The target is a bacterial DUF1643 domain-containing protein.

Target sequence: MGAGGGAMAWDMGEGGVVNGVPAKLADGWGNQRQDGAMESSAVLSPCRLYRYELWRRWDGSRGVVMIIGLNPSTADEAHDDPTVRRCITYARDWGYGGLCLTNMFALRATHPAALKTATDPIGSDNDLHLRTAARLADLRVAAWGVNGAHRGRATAVLSSLCSLHCLRLSRNGHPMHPLYLPRGLRPEPWRASFFR

Starting nanobody: EVQLVESGGGLVKPGGSLRLSCAASGFTVRHNDVAWFRQAPGKEREFVSAIGNDGSIYYADSVKGRFTISRDNAKNSLYLQMNSLRAEDTAVYYCARLRVGARSFRPSNVKYWGQGTLVTVSS

This is the structural model for those sequences.
């Protein structure tokens, strides 16, 4: 690891930690789909209330796009939801072979309003997961919507990540969520000066 | 179809050197986390070295300073230069591609294994 700001250190395989979870729980991902068309996994907290990363890979000869949404809903290592399906479609259309879906808030909830009443909607390991995914991805796309400003979260994430793209900005400059956008959009570099 | 084909194994005296090669097809080493593992007789497979798709390089403590991993993206190949070999390095060496999202170098995180190449370090 580089001393000056590496992402998460790899566990050297002796019962350590994978992405902030004990290796025993991370190895529970051994239930990956083996149909050859789609490699699937996810990183959840032990209590499964937080989802830090969700991975889909369909072509190992192409790069991976990271998309940063607002918060996870129902998708997990084995199941897609509408957001995941839309993001896969985008990534395929852009010529990528994989997706890493991450979120501003790692708390799993079907409605954004639940984030405002939760004691800890972010999750203690989420920033580490965001930085690690950003290092591993070939493209980083912000797509968290207006609610990503809750608790100053957009500012915090923008200060820790760089080289972000977006699909479309709202009138007030927020990177719009994929479910509300047409399928033909392509990522554009995003200058995040409005958050400073 | 994903394939990993190792070569370069053989018999070498203690203190000697070998260079292992792994030709990958069906994926690119540039876009994936790739690694060397080894399995000594009667033991479980163990991590030796890895290079992440971001270029980060990792070594098991037992081989640091003696082994060097590298990749050649143009040839889609992974290499392991093994110097100062010891009897304890005797094993079948495997090239591996880790599953997407893996963060540990355990065999359970390997998606594809090569067939292996035998390295014997003996007087």
């Amino acid at each position: 690891m580089g001393a000056g700001g590496g992402a998460m250190a790899w566990d050297m395989g002796e019962g350590g930690v994978v992405n902030g979870v004990p290796a025993k729980l991370a190895d529970g991902w051994g239930n990956q789909r083996q149909d050859g068309a789609m490699e699937s996994s996810a990183v959840l907290s032990p209590c499964r209330l937080y989802r830090y990363e969700l991975w889909r890979r369909w072509d190992g000869s192409r790069g991976v796009v990271m998309i940063i949404g607002l918060n996870p809903s129902t998708a997990d290592e084995a199941h897609d939801d509408p957001t995941v399906r839309r993001c896969i479609t985008y990534a395929r259309d852009w010529g990528y072979g994989g997706l890493c879906l991450t979120n501003m808030f790692a708390l799993r909830a079907t409605h954004p309003a639940a984030l405002k009443t939760a004691t800890d909607p972010i999750g203690s390991d989420n920033d580490l997961h965001l930085r690690t995914a950003a290092r591993l991805a070939d493209l980083r796309v912000a797509a968290w919507g207006v609610n990503g400003a809750h608790r100053g979260r957009a500012t915090a994430v923008l200060s820790s990540l760089c080289s972000l793209h977006c699909l479309r900005l709202s009138r007030n400059g927020h990177p719009m969520h994929p479910l509300y956008l047409p399928r033909g959009l392509r990522p554009e570099p995003w200058r995040a000066s409005f958050f400073r | 179809e994903v394939q990993l084909v190792e070569s370069g194994g053989g018999l070498v005296k203690p203190g000697g050197s070998l260079r292992l090669s792994c030709a990958a097809s069906g994926f690119t080493v540039r876009h994936n986390d790739v690694a060397w593992f080894r399995q000594a007789p009667g033991k479980e497979r163990e991590f030796v070295s890895a290079i992440g798709n971001d270029g980060s390089i990792y070594y098991a403590d037992s081989v640091k300073g003696r082994f060097t991993i590298s990749r050649d993206n143009a040839k889609n190949s992974l290499y392991l230069q093994m110097n100062s070999l010891r009897a304890e390095d005797t094993a079948v060496y495997y090239c591996a591609r880790l599953r997407v999202g893996a963060r540990s170098f355990r065999p359970s995180n390997v998606k594809y294994w090569g067939q292996g190449t035998l390295v014997t370090v003996s007087s």

Every structure and binding change here was computed by a model, not measured.

## Candidate 1: His31→Tyr + Asp54→Ile

Predicted binding dropped with His31→Tyr + Asp54→Ile (numbering runs sequentially along each chain). In the binder's CDR1 loop, His31 had made a backbone hydrogen bond to target Arg57 and rested against Arg62 and Gly63. Asp54, in CDR2, had formed a salt bridge with target Arg135, which isoleucine cannot do. That loss may explain the drop, but the model could not place the variant reliably.

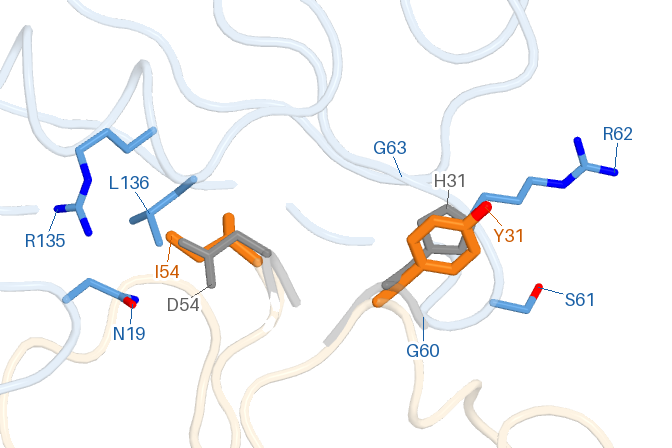
His31→Tyr + Asp54→Ile near target Arg62, Gly63 and Arg135, with old side chains gray, new ones orange and target residues blue. In every panel, a dashed line is a polar contact in that particular model; some don't hold up in repeat predictions, and the text doesn't count them.

## Candidate 2: Tyr58→Asp

I'd call Tyr58→Asp a loser for predicted binding. This CDR2 tyrosine had hydrogen-bonded to target Trp10 and lain against both Trp10 and Met12. The new contacts were uncertain, but a short, charged aspartate is probably a poor partner for those greasy side chains.

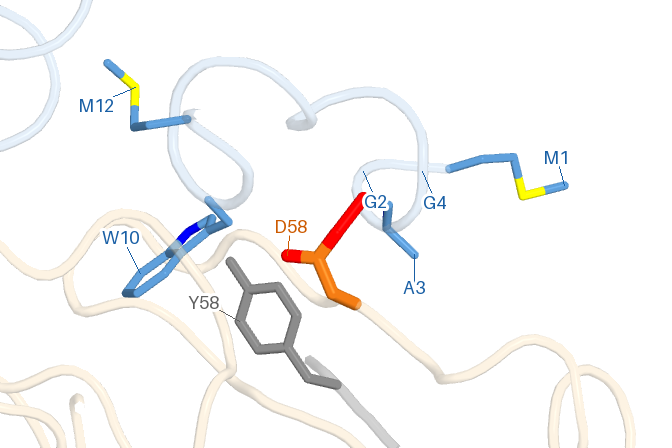
Tyr58→Asp, shown with target Trp10 and Met12.

## Candidate 3: Val100→Trp + Arg103→Trp

The Val100→Trp + Arg103→Trp variant sharply reduced predicted binding. In CDR3, Val100 had nestled against target Glu39, Trp55 and Arg57, with backbone hydrogen bonds to Glu39 and Ser41. Binder Arg103 had formed a salt bridge with target Glu53, touched Met8 and Thr132, and shared a backbone hydrogen bond with Asp11. No dependable arrangement emerged; crowding and the lost charge are both plausible causes.

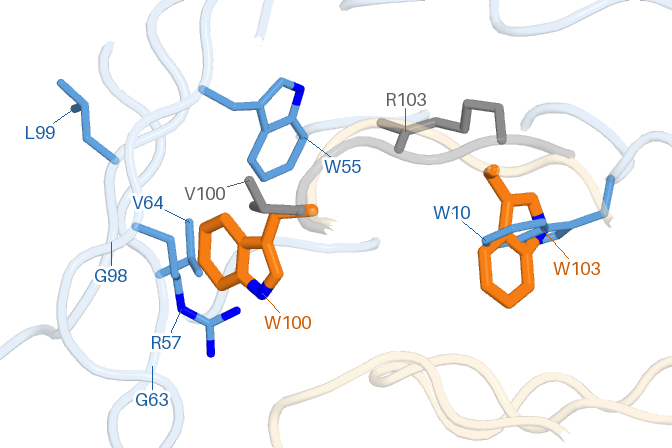
Val100→Trp + Arg103→Trp overlaid on the earlier design's pose, with target Trp10, Trp55 and Arg57.

## Candidate 4: Arg103→Asn

Arg103→Asn on the binder: predicted binding far below the best design so far, still the starting nanobody. Although the variant's geometry was unresolved, this single mutation showed that position 103 mattered. Asparagine is polar too, but it lacks the reach and positive charge that presumably suited target Glu53.

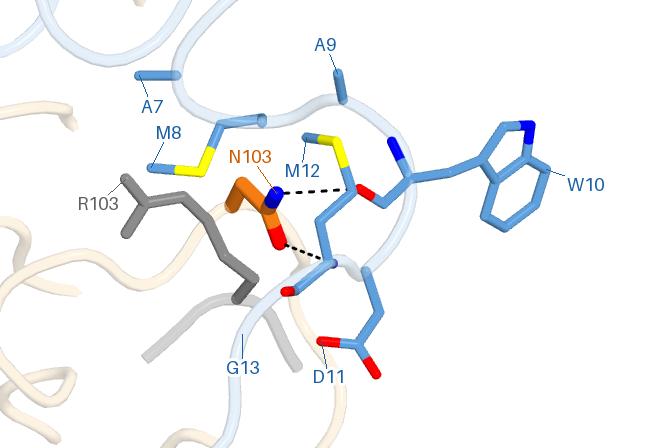
Arg103→Asn, shown with target Met8, Trp10 and Asp11.

## Candidate 5: Arg99→Lys + Val100→Phe

With Arg99→Lys + Val100→Phe in CDR3, modelled binding fell. Lysine kept the charge but lost arginine's flat end, which may have helped Arg99 lean on target Trp29. Phenylalanine may also have been too large for valine's place beside target Trp55. With no trustworthy structure, neither can be singled out.

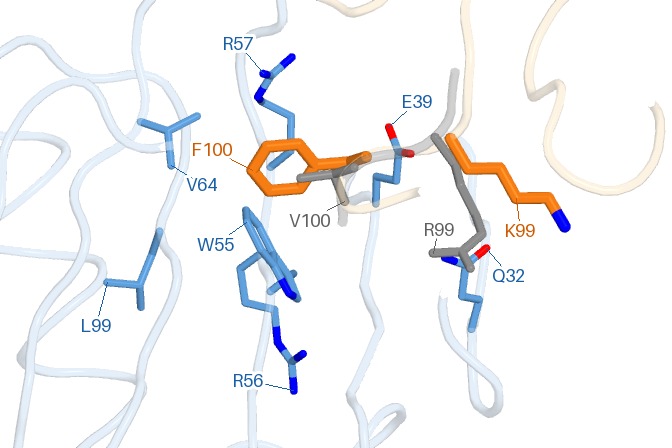
Arg99→Lys + Val100→Phe, with target Glu39, Trp55 and Arg57.

## Candidate 6: Thr28→Gln + Arg103→Thr

I'd call Thr28→Gln + Arg103→Thr a heavy loss for predicted binding. Thr28, in CDR1, had touched target Ser61 and bonded backbone to backbone with Gly60. Neither new residue could be placed with confidence. Losing the salt bridge to target Glu53 again is the likelier cause, though the glutamine could have contributed.

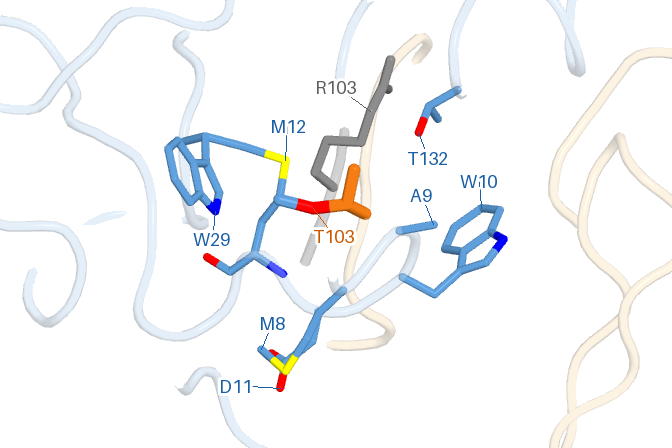
Arg103→Thr, with target Met8, Asp11 and Thr132.

## Candidate 7: Phe27→Tyr + Arg103→Asn

What Phe27→Tyr + Arg103→Asn did to computed binding was reduce it greatly. The first mutation added a hydroxyl to a CDR1 ring that had rested on target Gly60. The new arrangement was uncertain, and since Arg103→Asn had been very costly alone, this said little about the tyrosine.

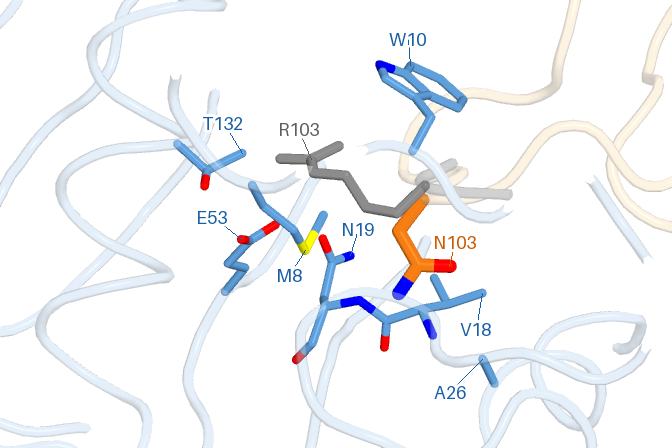
Arg103→Asn overlaid on the earlier design's pose, with target Met8, Glu53 and Thr132.

## Candidate 8: Tyr59→Gln + Val100→Ile

Tyr59→Gln + Val100→Ile on the binder: predicted binding about level with the best design so far. Position 59, in CDR2, only grazed target Met12 before and after. Ile100 kept valine's backbone bonds and packing partners, suggesting room for a slightly larger branched side chain. The binder shifted, and its Arg97 came near the similarly charged target Arg57. Neither mutation was kept.

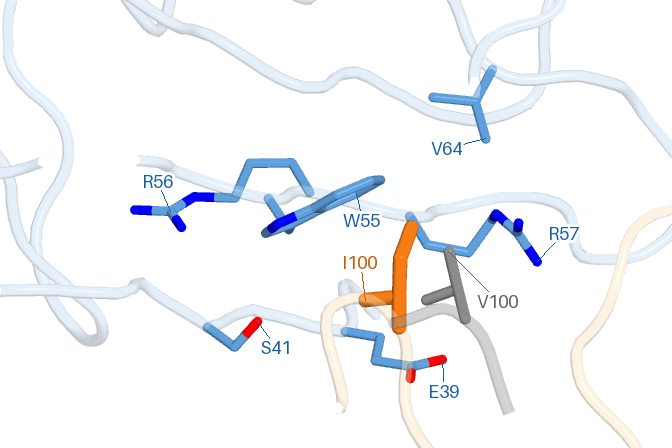
Val100→Ile, with target Glu39, Ser41, Trp55 and Arg57.

## Candidate 9: Arg99→Glu + Phe105→Val

Given Arg99→Glu + Phe105→Val, predicted binding fell steeply. Phe105, in CDR3, had lain against target Trp10 and Met12 while its backbone bonded to that of Asp11. Valine removed the ring, and glutamate reversed the charge beside target Trp29. The model found no convincing fit, and this pair alone could not show which change hurt.

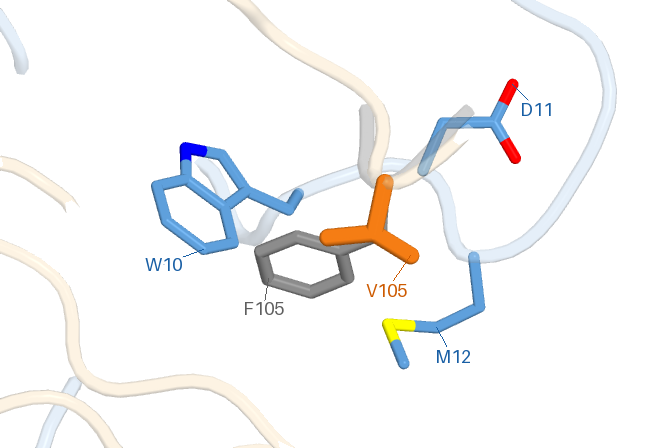
Phe105→Val, with target Trp10, Asp11 and Met12.

## Candidate 10: Phe27→Gln + His31→Asp

I'd call Phe27→Gln + His31→Asp a big loser for modelled binding. Both original CDR1 residues had sat against the target loop from Gly60 to Gly63. The new contacts were unclear, but glutamine gave up an aromatic surface, and aspartate may have been repelled by nearby target Asp138.

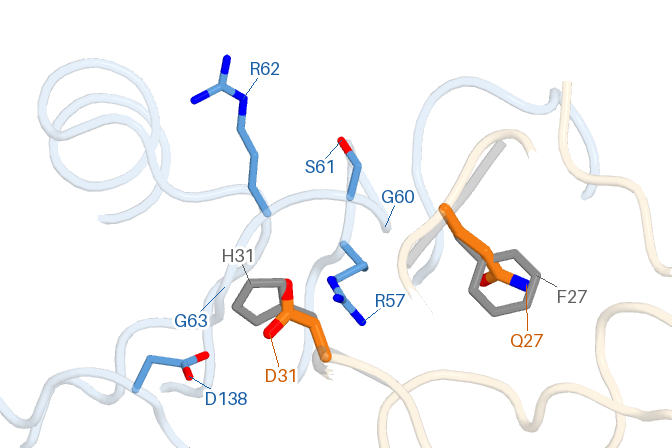
Phe27→Gln + His31→Asp overlaid on the earlier design's pose, with target Gly60, Arg62 and Asp138.

## Candidate 11: Ser104→Met

The Ser104→Met variant cut predicted binding severely. This small CDR3 serine had tucked against target Asp11, between two binder residues that held Asp11 by its backbone. Methionine could not be positioned reliably; my inference is that its long side chain did not fit where the chains run so close.

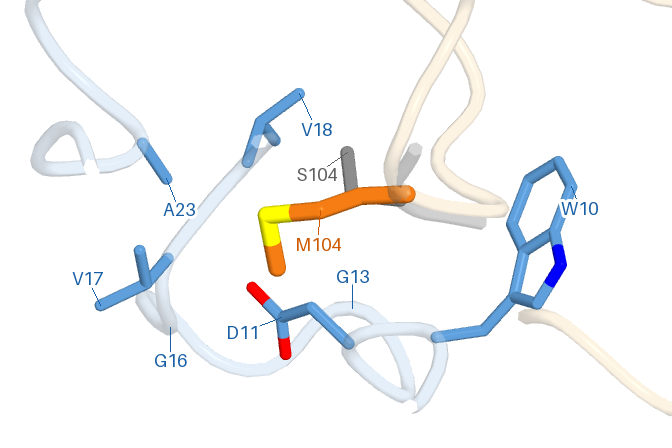
Ser104→Met overlaid on the earlier design's pose, with target Trp10, Asp11 and Gly13.

## Candidate 12: Tyr58→Ile + Arg103→Trp

Tyr58→Ile + Arg103→Trp on the binder: predicted binding far down against the best design so far. Isoleucine cannot supply tyrosine's hydrogen bond to target Trp10, nor tryptophan the salt bridge to target Glu53. Either loss could have mattered, though there was no firm structure to check.

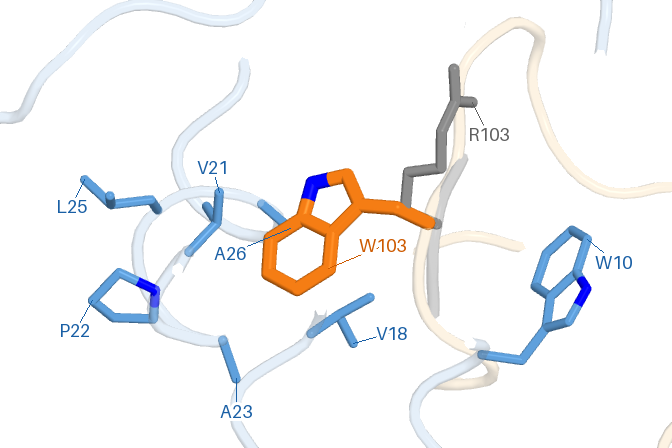
Arg103→Trp, with target Trp10, Val18 and Leu25.

## Candidate 13: Ser108→Gly + Asn109→Leu

With Ser108→Gly + Asn109→Leu, predicted binding rose. Both original CDR3 residues had only brushed target Asp27. Gly108 made no lasting contact, and Leu109 just reached target Leu25. New packing appeared elsewhere: binder Asp54, Arg99 and Lys111 met target Arg135, Asp27 and Trp29, respectively. Perhaps a flexible glycine and a greasy leucine helped the loop settle, since their own contacts explain little. Both were carried forward.

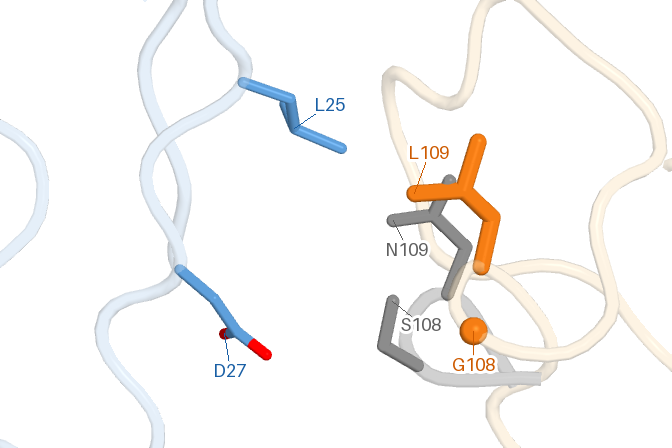
Ser108→Gly + Asn109→Leu, with target Leu25 and Asp27.

## Candidate 14: His31→Asp + Lys111→Ile

I'd call His31→Asp + Lys111→Ile a major loss in predicted binding relative to candidate 13. Lys111, in CDR3, had touched target Trp29 and Glu39, so isoleucine removed a positive charge beside an acid. Aspartate again replaced the ring lying along target Ser61 to Gly63. Both candidates carrying it fared very badly, but neither isolated it or gave a reliable structure.

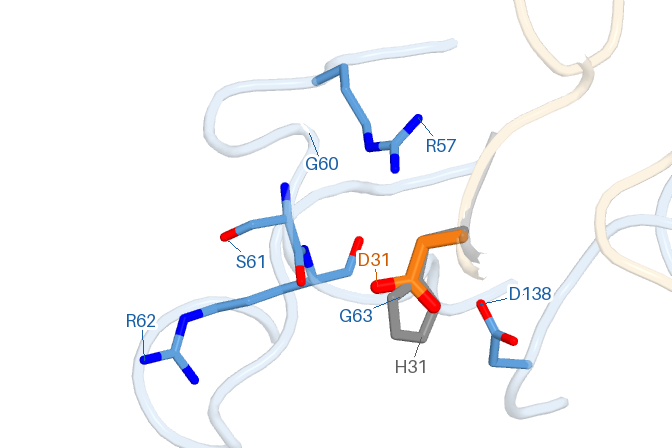
His31→Asp overlaid on the earlier design's pose, with target Arg57, Arg62 and Asp138.

## Candidate 15: Tyr59→Met + Arg103→Ile

What Tyr59→Met + Arg103→Ile did to expected binding was lower it drastically. In the best design so far, Tyr59 merely skimmed target Met12, and Arg103 showed only its backbone bond to target Asp11. Those contacts do not explain so large a fall, and the variant's placement was uncertain. Still, it matched every other replacement of Arg103.

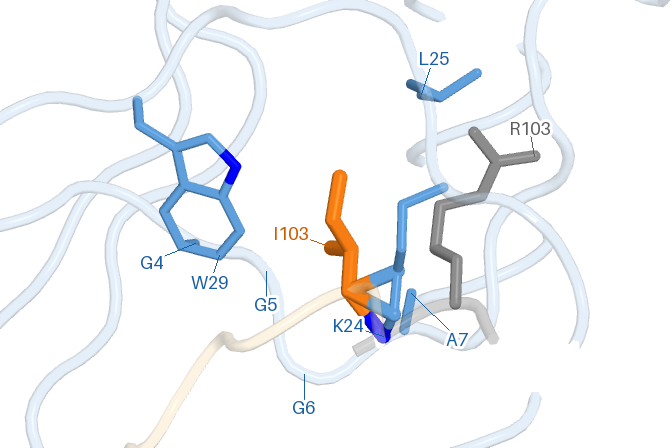
Arg103→Ile, with target Lys24, Leu25 and Trp29.

## Candidate 16: His31→Tyr + Phe105→Val

His31→Tyr + Phe105→Val on the binder: predicted binding up on the best design so far. Tyr31 kept histidine's contacts, and its longer side chain also reached target Asp138. Val105 lost touch with target Trp10 but retained Met12 and the backbone bond to Asp11.

Elsewhere, binder Arg30 gained a salt bridge with target Asp138, binder Thr28 hydrogen-bonded to the backbone of target Ser61, and binder Ala50 met target Trp10. Binder Ser56 lost a hydrogen bond to target Arg135.

Both mutations were kept, though neither can claim the credit alone. Each had appeared in a losing pair, which casts suspicion on their former partners, Asp54→Ile and Arg99→Glu, although the surrounding design had also changed.

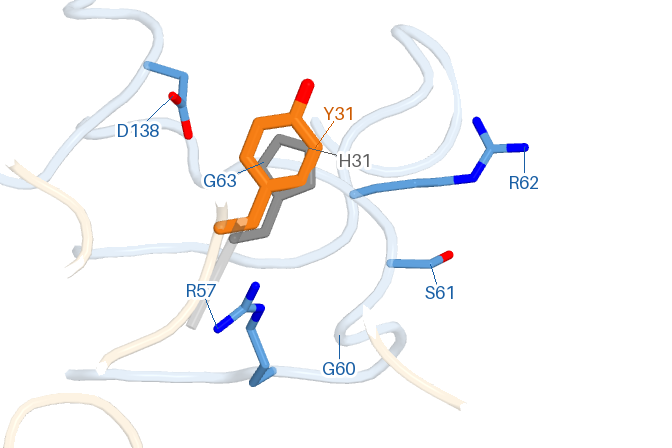
His31→Tyr, with target Arg57, Ser61, Arg62, Gly63 and Asp138.

## Candidate 17: Thr28→Ala

Given Thr28→Ala, predicted binding rose above that of candidate 16, and the mutation was kept. Alanine preserved the backbone bond to target Gly60 and the packing against Ser61. Threonine's hydrogen bond to Ser61 disappeared, as did the salt bridge from binder Arg30 to target Asp138. The contacts do not explain the gain, but they suggest those two bonds were dispensable.

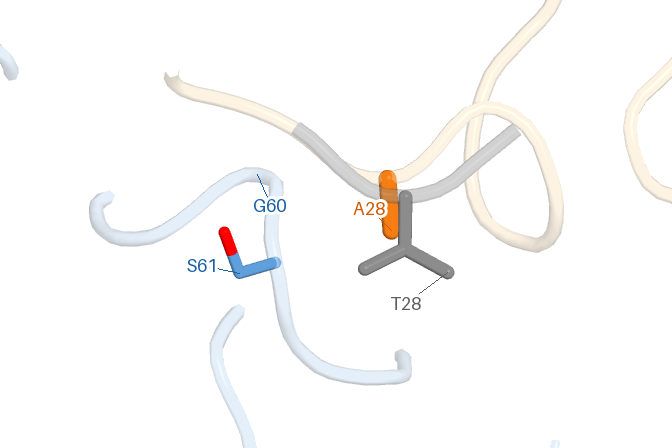
Thr28→Ala, with target Gly60 and Ser61.

## What this target wants

Candidate 17 was the best overall, carrying Thr28→Ala + His31→Tyr + Phe105→Val + Ser108→Gly + Asn109→Leu. Its predicted binding was far better than the starting nanobody's, with moderate confidence in the modelled interface.

Final sequence: EVQLVESGGGLVKPGGSLRLSCAASGFAVRYNDVAWFRQAPGKEREFVSAIGNDGSIYYADSVKGRFTISRDNAKNSLYLQMNSLRAEDTAVYYCARLRVGARSVRPGLVKYWGQGTLVTVSS

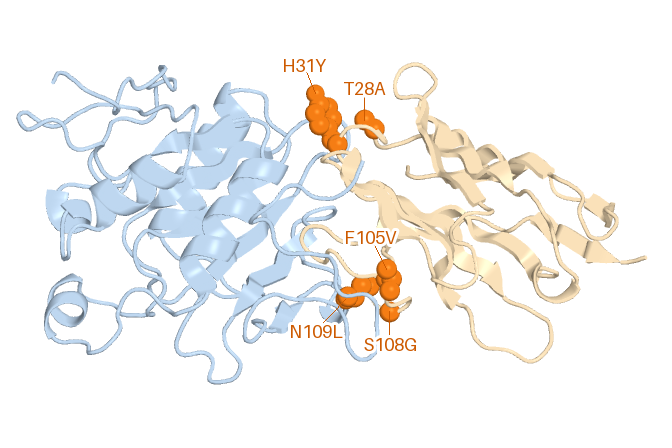
The final complex, with the target pale blue, the binder pale orange and side chains that differ from the start as orange spheres.

The predictions favor a CDR3 whose backbone bonds to target Asp11, Glu39 and Ser41. Their clearest preference is arginine at binder position 103, which paired with target Glu53 in the final model. They also favor a small residue such as serine at 104 and valine or isoleucine at 100. Valine sufficed at 105, and glycine and leucine helped together at 108 and 109.

In CDR1, they favor rings at 27 and 31 against the target's Gly60 to Gly63 loop, with alanine over threonine at 28. In CDR2, they favor Tyr58 against target Trp10 and Met12, and probably an acid at 54 facing target Arg135.

The predictions argue most directly against replacing binder Arg103, or placing methionine at 104 or aspartate at 58. On the weaker evidence of paired mutations, they also discourage aromatic bulk at 100 and negative charge at 31 or 99.